# Substitutions in a nanobody directed at an Ssb-like OB-fold protein

The starting design is a 126-residue nanobody (VHH) modelled against an Ssb-like OB-fold single-stranded DNA binding protein from Candidatus Pacearchaeota. All structures and binding outcomes here are predicted, not measured.

Target: MKVAELKAGEGKVDVVVTIKSKEEPRSMIKFGKELVLCNAVAEDDSGEIKLTLWNADATRVSKGDKVHITNGYVSEFQGERQLTAGKFGKIEVLEEAEE

Starting design: DVQLVESGGGLVQAGGSLRVSCAASGRTSSIEAMGWFRQAPGKEREFVAAIDWRDGSTYYADSVKGRFTISRDSAKNTVYLQMNSLKPEDTAVYYCAADTNIAIGTPEDDVAWDYWGQGTQVTVSS

Co-folded model of the target and the binder:
């Protein structure tokens, strides 16, 4: 699949993307446990999409990495698509950034 | 709001089987996933199994793979957990959980699940 083909509400997303940019991770505490998130922008040769990274993914994935997202999900916020591995997906780093 | 009611817990001998169920009511159209957690005395609540409500895909903790099966009856908004080859270490209170936004967190993050049942006790005797 290509980034340009993704639609809000789409599950079972299987894409290979490069992390174009990554904001600093943030955390919230709920019921005494930490939930970490990080907003990023992912891209391929067809376009860009916002990407939300959760927990360990928020720290182990870096700008410039090439990643494979399987069983991902696309949501919509304020008219803009957002990709995530989400509750049931996975992110695998295929190629680490050289810079 | 969503309300979750578990049933089917009880006492069973090691090697035996038990089926628990959880019925959802209220704003059930918002449910995107349902699942099971368990908590043994003195331990943290741990993920057991989940089902993606949109397509029926299932996910399991490693400790229960091959022994437990999660299933659903979507018309009744009910999720089931069939527990086979039970071991004493499976003894716990089993909690049903529901989630309305699968874009948040991972299955193991209990804080990423929006609604919880009161739990049903499962006791496996040796």
């Amino acid at each position: 699949m290509k980034v340009a083909e993704l639609k809000a509400g789409e599950g079972k997303v299987d894409v290979v993307v490069t992390i174009k940019s990554k904001e600093e991770p943030r955390s919230m505490i709920k019921f005494g446990k930490e939930l970490v998130l990080c907003n990023a922008v992912a891209e391929d040769d067809s376009g860009e999409i916002k990407l939300t990274l959760w927990n360990a993914d928020a720290t182990r994935v870096s700008k410039g990495d090439k990643v494979h997202i399987t069983n991902g999900y696309v949501s919509e916020f304020q008219g803009e698509r957002q990709l995530t591995a989400g509750k049931f997906g996975k992110i695998e780093v295929l190629e680490e950034a050289e810079e | 709001d969503v309300q979750l009611v578990e049933s089917g817990g009880g006492l069973v001998q090691a090697g035996g089987s038990l089926r628990v169920s959880c019925a959802a009511s209220g704003r059930t159209s918002s449910i995107e996933a349902m699942g099971w957690f368990r908590q043994a005395p003195g331990k943290e609540r741990e993920f057991v199994a989940a089902i993606d409500w949109r397509d029926g895909s299932t996910y399991y903790a490693d400790s229960v793979k091959g022994r437990f099966t999660i299933s659903r009856d979507s018309a009744k908004n009910t999720v089931y957990l069939q527990m086979n080859s039970l071991k004493p270490e499976d003894t716990a209170v089993y909690y049903c959980a529901a989630d309305t936004n699968i874009a948040i967190g991972t299955p193991e993050d209990d804080v990423a699940w929006d609604y919880w049942g009161q739990g049903t006790q499962v006791t496996v005797s040796s």

Residues are numbered sequentially along each chain. The binder's CDR3 runs along the target's Lys87 loop and reaches target Trp54, Tyr73, Leu35, Lys30 and Lys33. CDR1 and CDR2 gather around target Phe88, with CDR2 extending to target Lys12 and Asn71. Each variant is compared with the baseline, the best design so far. Substituted residues always belong to the binder.

## Trp113 to Tyr

After Trp113 to Tyr in CDR3, the binder is predicted to hold the target more loosely than the baseline does. Tryptophan lies against target Lys87. The variant cannot be placed reliably, so its contacts offer no explanation, and it is dropped.

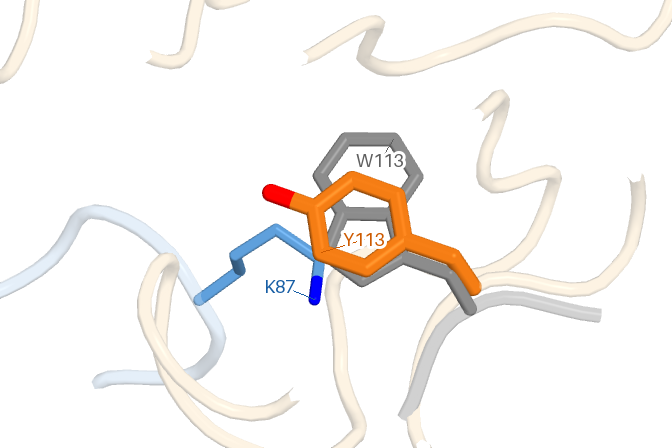
Trp113 to Tyr beside target Lys87, with the old side chain gray, the new one orange and target residues blue. These views use one predicted model apiece and draw its polar contacts as dashes; the text counts only contacts that most of the models share.

## Asp109 to Ser

Asp109 to Ser in CDR3 yields a binder predicted to grip about as firmly as the baseline. Serine loses contact with target Leu35 but keeps the hydrogen bond to target Asn55, which binder Thr106 now also bonds. A small polar group appears sufficient. The baseline stands.

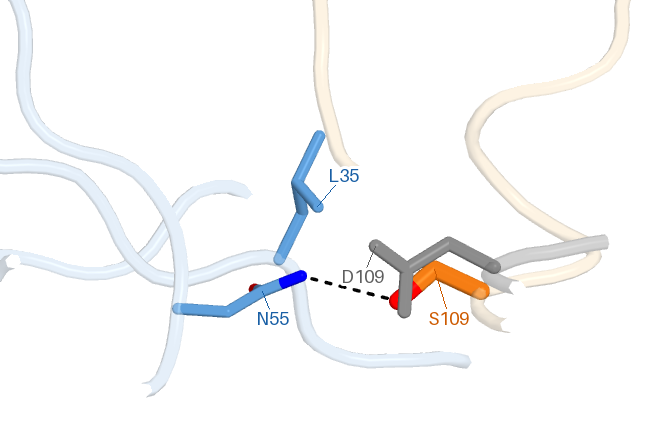
Asp109 to Ser with target Leu35 and Asn55.

## Asp55 to Thr and Ile104 to Met

Set against the baseline, the variant with Asp55 to Thr and Ile104 to Met is indistinguishable in computed binding. In CDR2, threonine gives up the salt bridge to target Lys12. In CDR3, methionine stays against target Trp54 and also reaches Leu35. The effects may cancel or both be small, and neither substitution is kept.

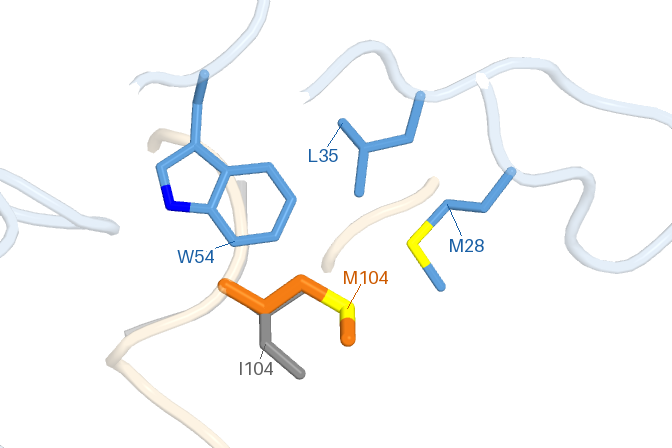
Ile104 to Met with target Met28, Leu35 and Trp54.

## Pro107 to Lys

As a result of Pro107 to Lys in CDR3, predicted affinity rises greatly. Lysine retains proline's contacts with target Lys87 and Phe88 and adds a backbone-to-backbone hydrogen bond with Lys87, against which binder Ile102 also settles. Proline has no amide hydrogen to donate, so the gain plausibly owes more to the backbone than to the charge. This variant becomes the baseline.

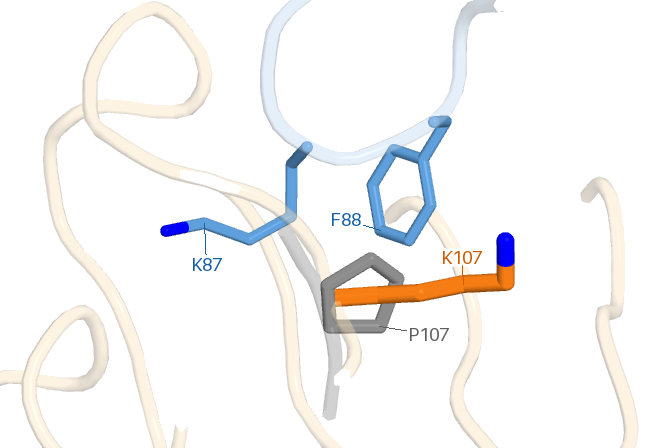
Pro107 to Lys with target Lys87 and Phe88.

## Ile51 to Leu and Asp99 to Asn

After Ile51 to Leu and Asp99 to Asn, the binder shows a predicted loss in affinity. CDR2 position 51 only grazes target Phe88 either way. In CDR3, neutral asparagine still touches target Lys87 but cannot form aspartate's salt bridge, and binder Lys107 loses its packing there. The missing charge is the likelier cause, though it is not tested alone. Both are discarded.

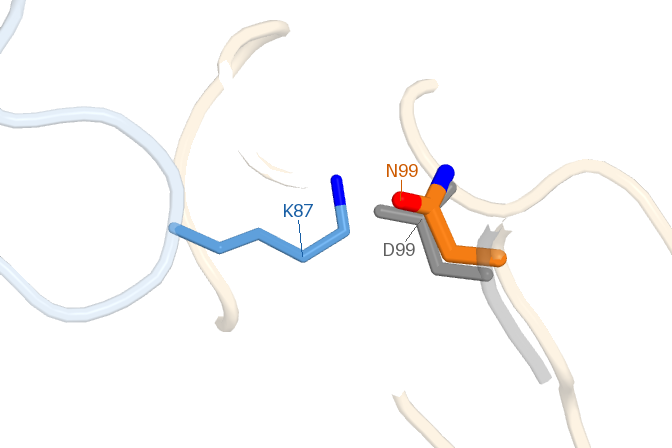
Asp99 to Asn with target Lys87.

## Asp52 to Tyr and Ala112 to Glu

After Asp52 to Tyr and Ala112 to Glu, the modelled binder holds the target far more loosely. Tyrosine in CDR2 keeps the contact with target Phe88. Glutamate in CDR3 keeps the backbone bond to target Lys87, touches Leu35 and forms a salt bridge with Lys30, while binder Ile102 shifts its packing from Lys87 to Phe88. Either larger side chain may crowd the interface despite the added contacts. The pair is dropped.

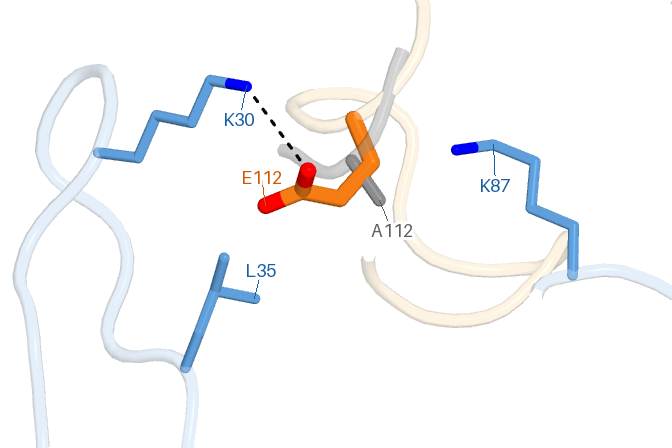
Ala112 to Glu with target Lys30, Leu35 and Lys87.

## Asp110 to Ser

Asp110 to Ser in CDR3 yields a binder expected to grip about as firmly as the baseline. The salt bridge to target Lys33 fades to a glancing contact, suggesting that this ion pair contributes little. Asp110 stays.

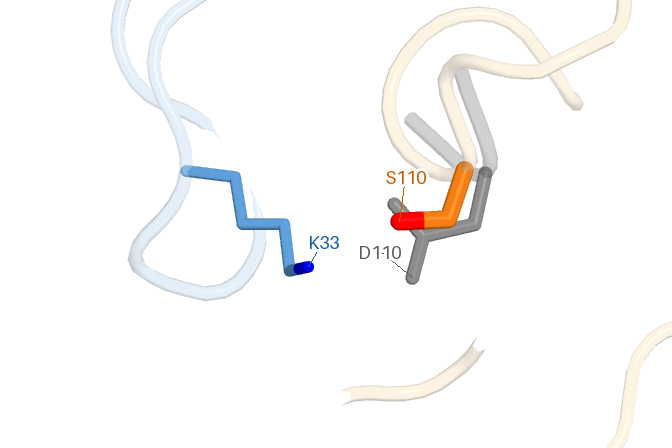
Asp110 to Ser with target Lys33.

## Ala33 to Tyr and Asp110 to Tyr

The variant with Ala33 to Tyr and Asp110 to Tyr is far inferior to the baseline in predicted binding. Tyr33 in CDR1 still meets target Phe88, but binder Asp52 no longer does, and binder Gly105 loses its backbone bond with target Lys87. Tyr110 rests against target Lys33, whose salt bridge passes to binder Glu44. Since serine at 110 is tolerated, added bulk at either position is a likelier cause than lost charge. Neither is kept.

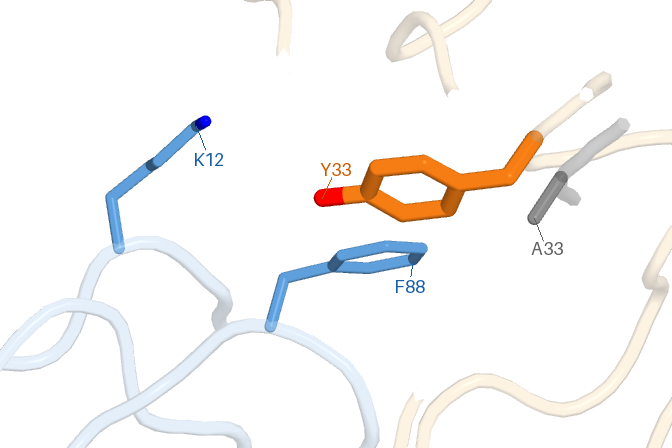
Ala33 to Tyr with target Lys12 and Phe88.

## Tyr59 to Trp and Gly105 to Gln

As a result of Tyr59 to Trp and Gly105 to Gln, much predicted affinity is lost. Tryptophan in CDR2 touches target Asn71 and Phe88 but lacks tyrosine's hydrogen bond to Asn71. In CDR3, the backbone bonds from positions 104 and 105 to target Lys87 disappear, as does the bond from binder Asp109 to target Asn55. Either substitution could be responsible, and the baseline stands.

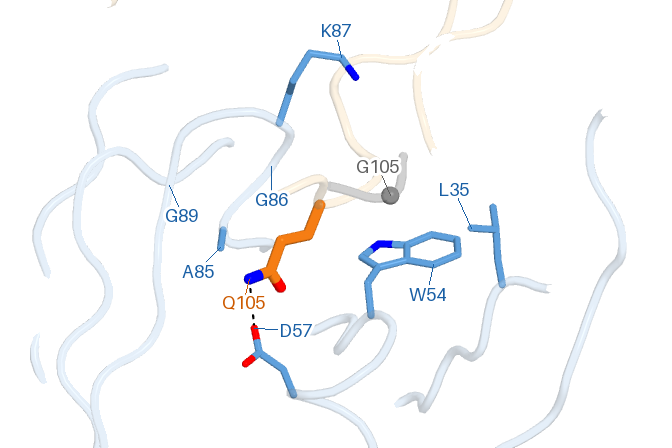
Gly105 to Gln with target Leu35, Trp54, Asp57 and the loop around Lys87.

## Asp55 to Tyr and Thr106 to Trp

After Asp55 to Tyr and Thr106 to Trp, the binder shows a predicted gain in affinity. Tyr55 trades the salt bridge with target Lys12 for packing against Gly11 and Lys12. In CDR3, where threonine only skims the surface, tryptophan covers target Trp54, Asn55, Ala56 and Asp57. Both rings plausibly bury more surface, though this variant cannot divide the credit. Both enter the baseline.

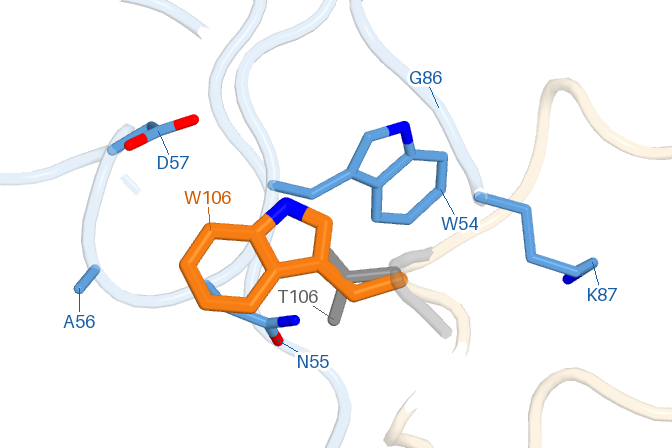
Thr106 to Trp with target Trp54, Asn55, Ala56, Asp57, Gly86 and Lys87.

## Asn101 to Leu

After Asn101 to Leu in CDR3, the binder is predicted to hold the target far more loosely. Both residues merely brush target Lys87, yet binder Trp106 loses contact with target Asp57, and binder Asp109 with target Leu35. Direct contacts do not explain the result; asparagine may help shape the loop. Asn101 stays.

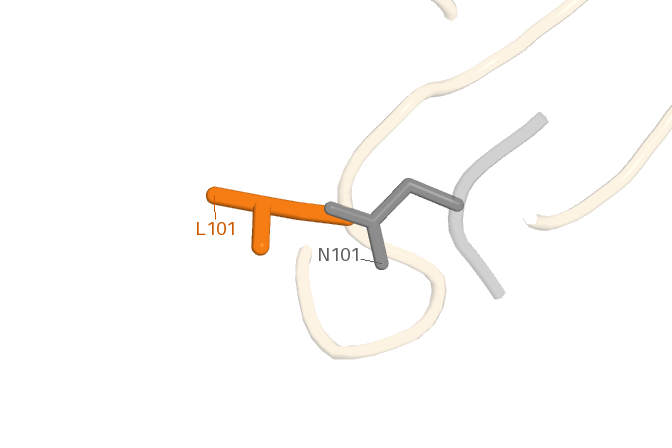
Asn101 to Leu, with no target residue near enough to draw.

## Trp113 to Tyr on the current baseline

Trp113 to Tyr now yields a binder predicted to grip about as firmly as the baseline. Tyrosine takes over the contact with target Lys87, and binder Asn101 gains a backbone bond there, while some CDR2 contacts lapse. Given the earlier loss, tolerance of the smaller ring seems to depend on the rest of the interface. Trp113 is retained.

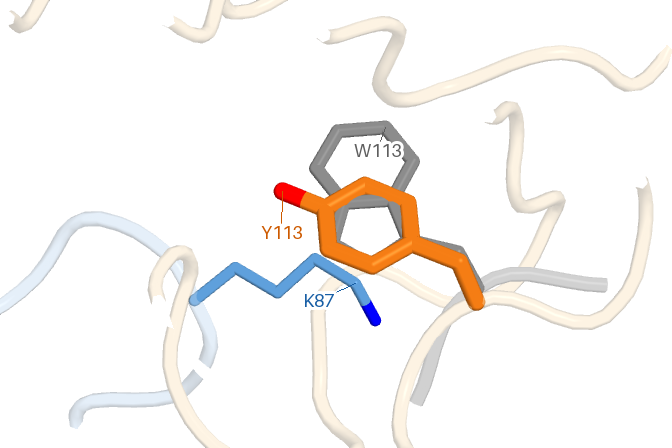
Trp113 to Tyr with target Lys87.

## Asp114 to Asn

The Asp114 to Asn variant is indistinguishable from the baseline in computed binding. Neutralizing this CDR3 residue removes a salt bridge to target Lys30, which thus appears dispensable, perhaps because water competes well for it. The baseline is unchanged.

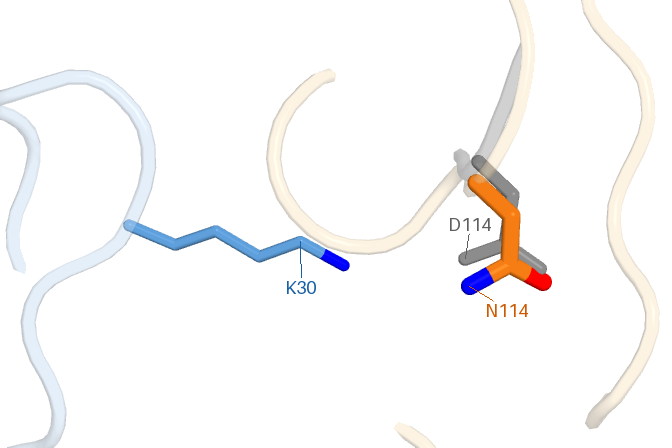
Asp114 to Asn with target Lys30.

## Ile102 to Arg

As a result of Ile102 to Arg in CDR3, predicted affinity is gained. Arginine keeps the contact with target Tyr73 and the backbone bond with Lys87, and also reaches Phe88. Its long chain and flat, charged tip suit aromatic neighbours, which may outweigh the lost contacts of binder Ala50 with target Phe88 and binder Ser57 with target Lys12. Arg102 joins the baseline.

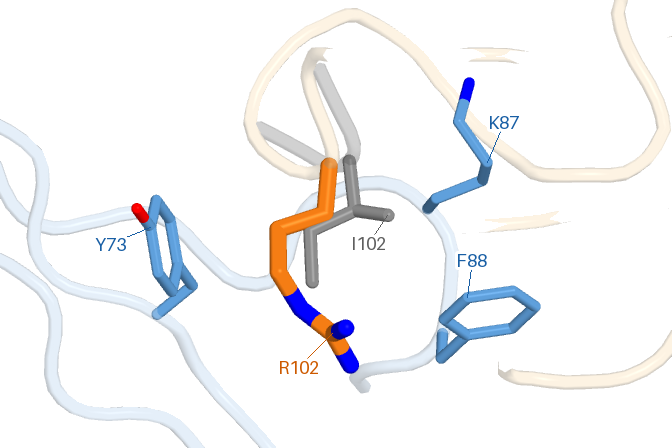
Ile102 to Arg with target Tyr73, Lys87 and Phe88.

## Tyr59 to Gln

After Tyr59 to Gln, the binder shows a large predicted loss in affinity. Glutamine still touches target Phe88 and bonds to its backbone, but the hydrogen bond to target Asn71 goes, and binder Lys107 parts from Phe88. Tryptophan also misses that bond, so tyrosine's combination of ring and hydroxyl probably matters. Tyr59 stays.

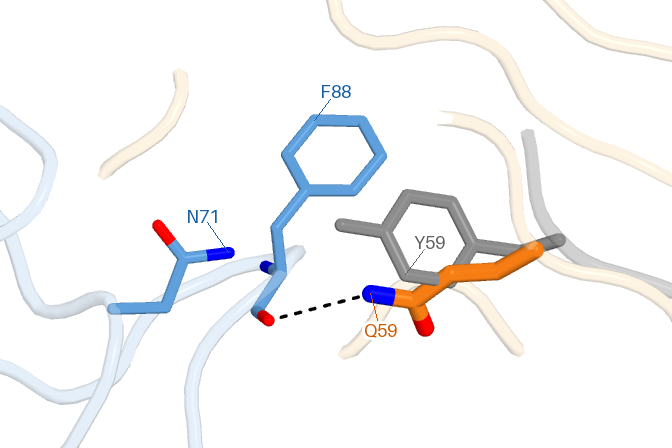
Tyr59 to Gln with target Asn71 and Phe88.

## Ile51 to Val and Ala112 to Val

After Ile51 to Val and Ala112 to Val, the modelled binder holds the target more loosely. Position 51 remains marginal to target Phe88, while Val112 keeps the backbone bond to target Lys87 and adds contact with Leu35. These contacts do not account for the loss, and neither position is tested alone. The pair is dropped.

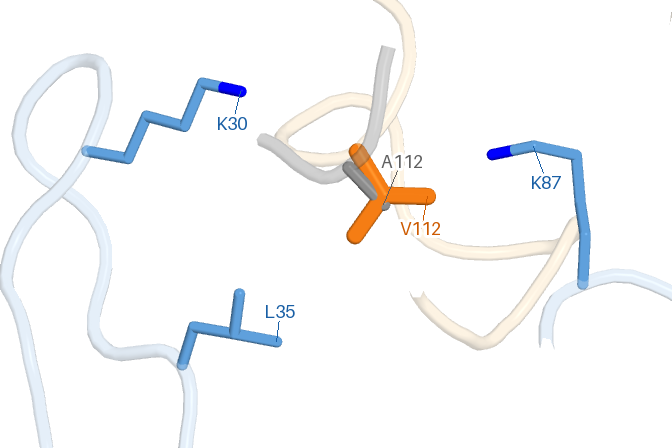
Ala112 to Val with target Lys30, Leu35 and Lys87.

## Trp106 to Thr

Trp106 to Thr yields a binder predicted to grip less firmly than the baseline. Packing across target Trp54 to Asp57 dwindles, binder Arg102 leaves target Phe88, and binder Gly105 loses its bond with target Lys87. This reversion isolates a contribution from Trp106, which is retained.

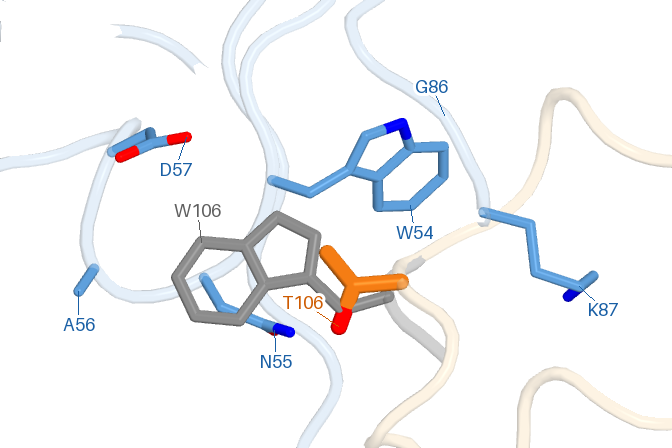
Trp106 to Thr with target Trp54, Asn55, Ala56, Asp57, Gly86 and Lys87.

## Tyr55 to Ile

The Tyr55 to Ile variant is inferior to the baseline in predicted binding. Isoleucine touches target Lys12 but no longer Gly11. A flat ring probably covers this loop better than a short, branched side chain can. Tyr55 stays.

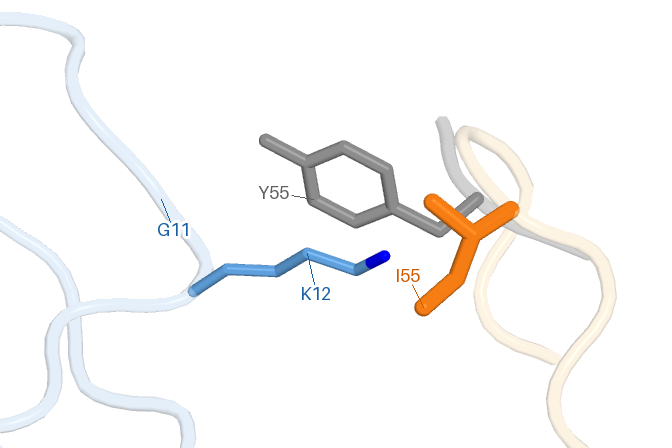
Tyr55 to Ile with target Gly11 and Lys12.

## Gly105 to Tyr

As a result of Gly105 to Tyr, predicted affinity falls sharply. The ring reaches target Leu35 and Trp54, but the backbone bonds from positions 104 and 105 to target Lys87 vanish, as in the glutamine variant. Binder Ala103 and Trp106 also lose interactions with target Trp54. Glycine's small size or flexibility probably lets the loop lie close, and it is kept.

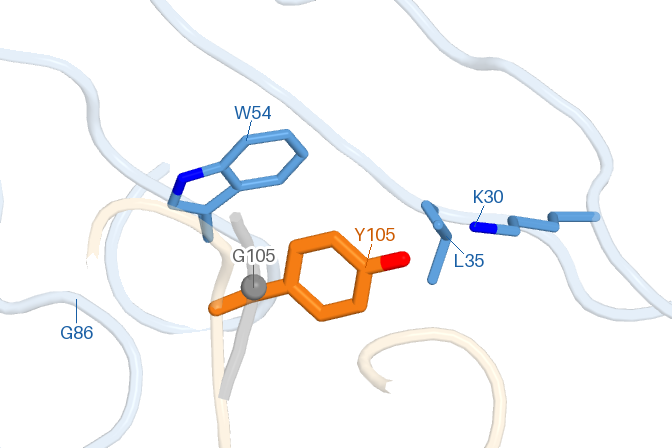
Gly105 to Tyr with target Lys30, Leu35, Trp54 and Gly86.

## The final design

The best design combines Asp55 to Tyr, Ile102 to Arg, Thr106 to Trp and Pro107 to Lys. It is predicted to bind far better than the starting design, with a confidently modelled interface.

Final design: DVQLVESGGGLVQAGGSLRVSCAASGRTSSIEAMGWFRQAPGKEREFVAAIDWRYGSTYYADSVKGRFTISRDSAKNTVYLQMNSLKPEDTAVYYCAADTNRAIGWKEDDVAWDYWGQGTQVTVSS

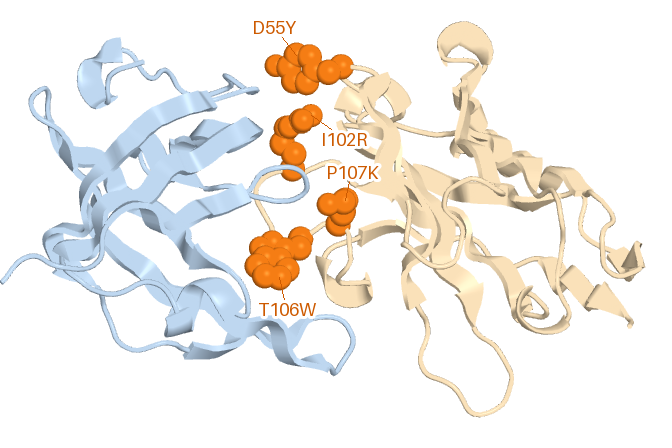
The final complex, with the target pale blue, the binder pale orange and the changed side chains as orange spheres.

## What the target wants from a binder

The predictions favor a CDR3 whose backbone hydrogen-bonds closely with target Lys87, with glycine at binder position 105 and lysine rather than proline at 107. Asn101 appears to support this loop, and Asp99 probably helps through its charge. Around that core, they favor Trp106 over target Trp54 to Asp57, Arg102 against target Tyr73 and Phe88, Tyr59 linking target Asn71 and Phe88, and Tyr55 on target Gly11 and Lys12.

The salt bridges from binder Asp110 and Asp114 each seem optional, and serine suffices at 109. The predictions argue against a bulky residue at 105, leucine at 101 and glutamine at 59. Enlarging positions 33, 52 or 112, or changing Ile51, is also suspect, although that evidence comes only from paired substitutions. Extra contacts are not favored when they displace the backbone bonds to target Lys87.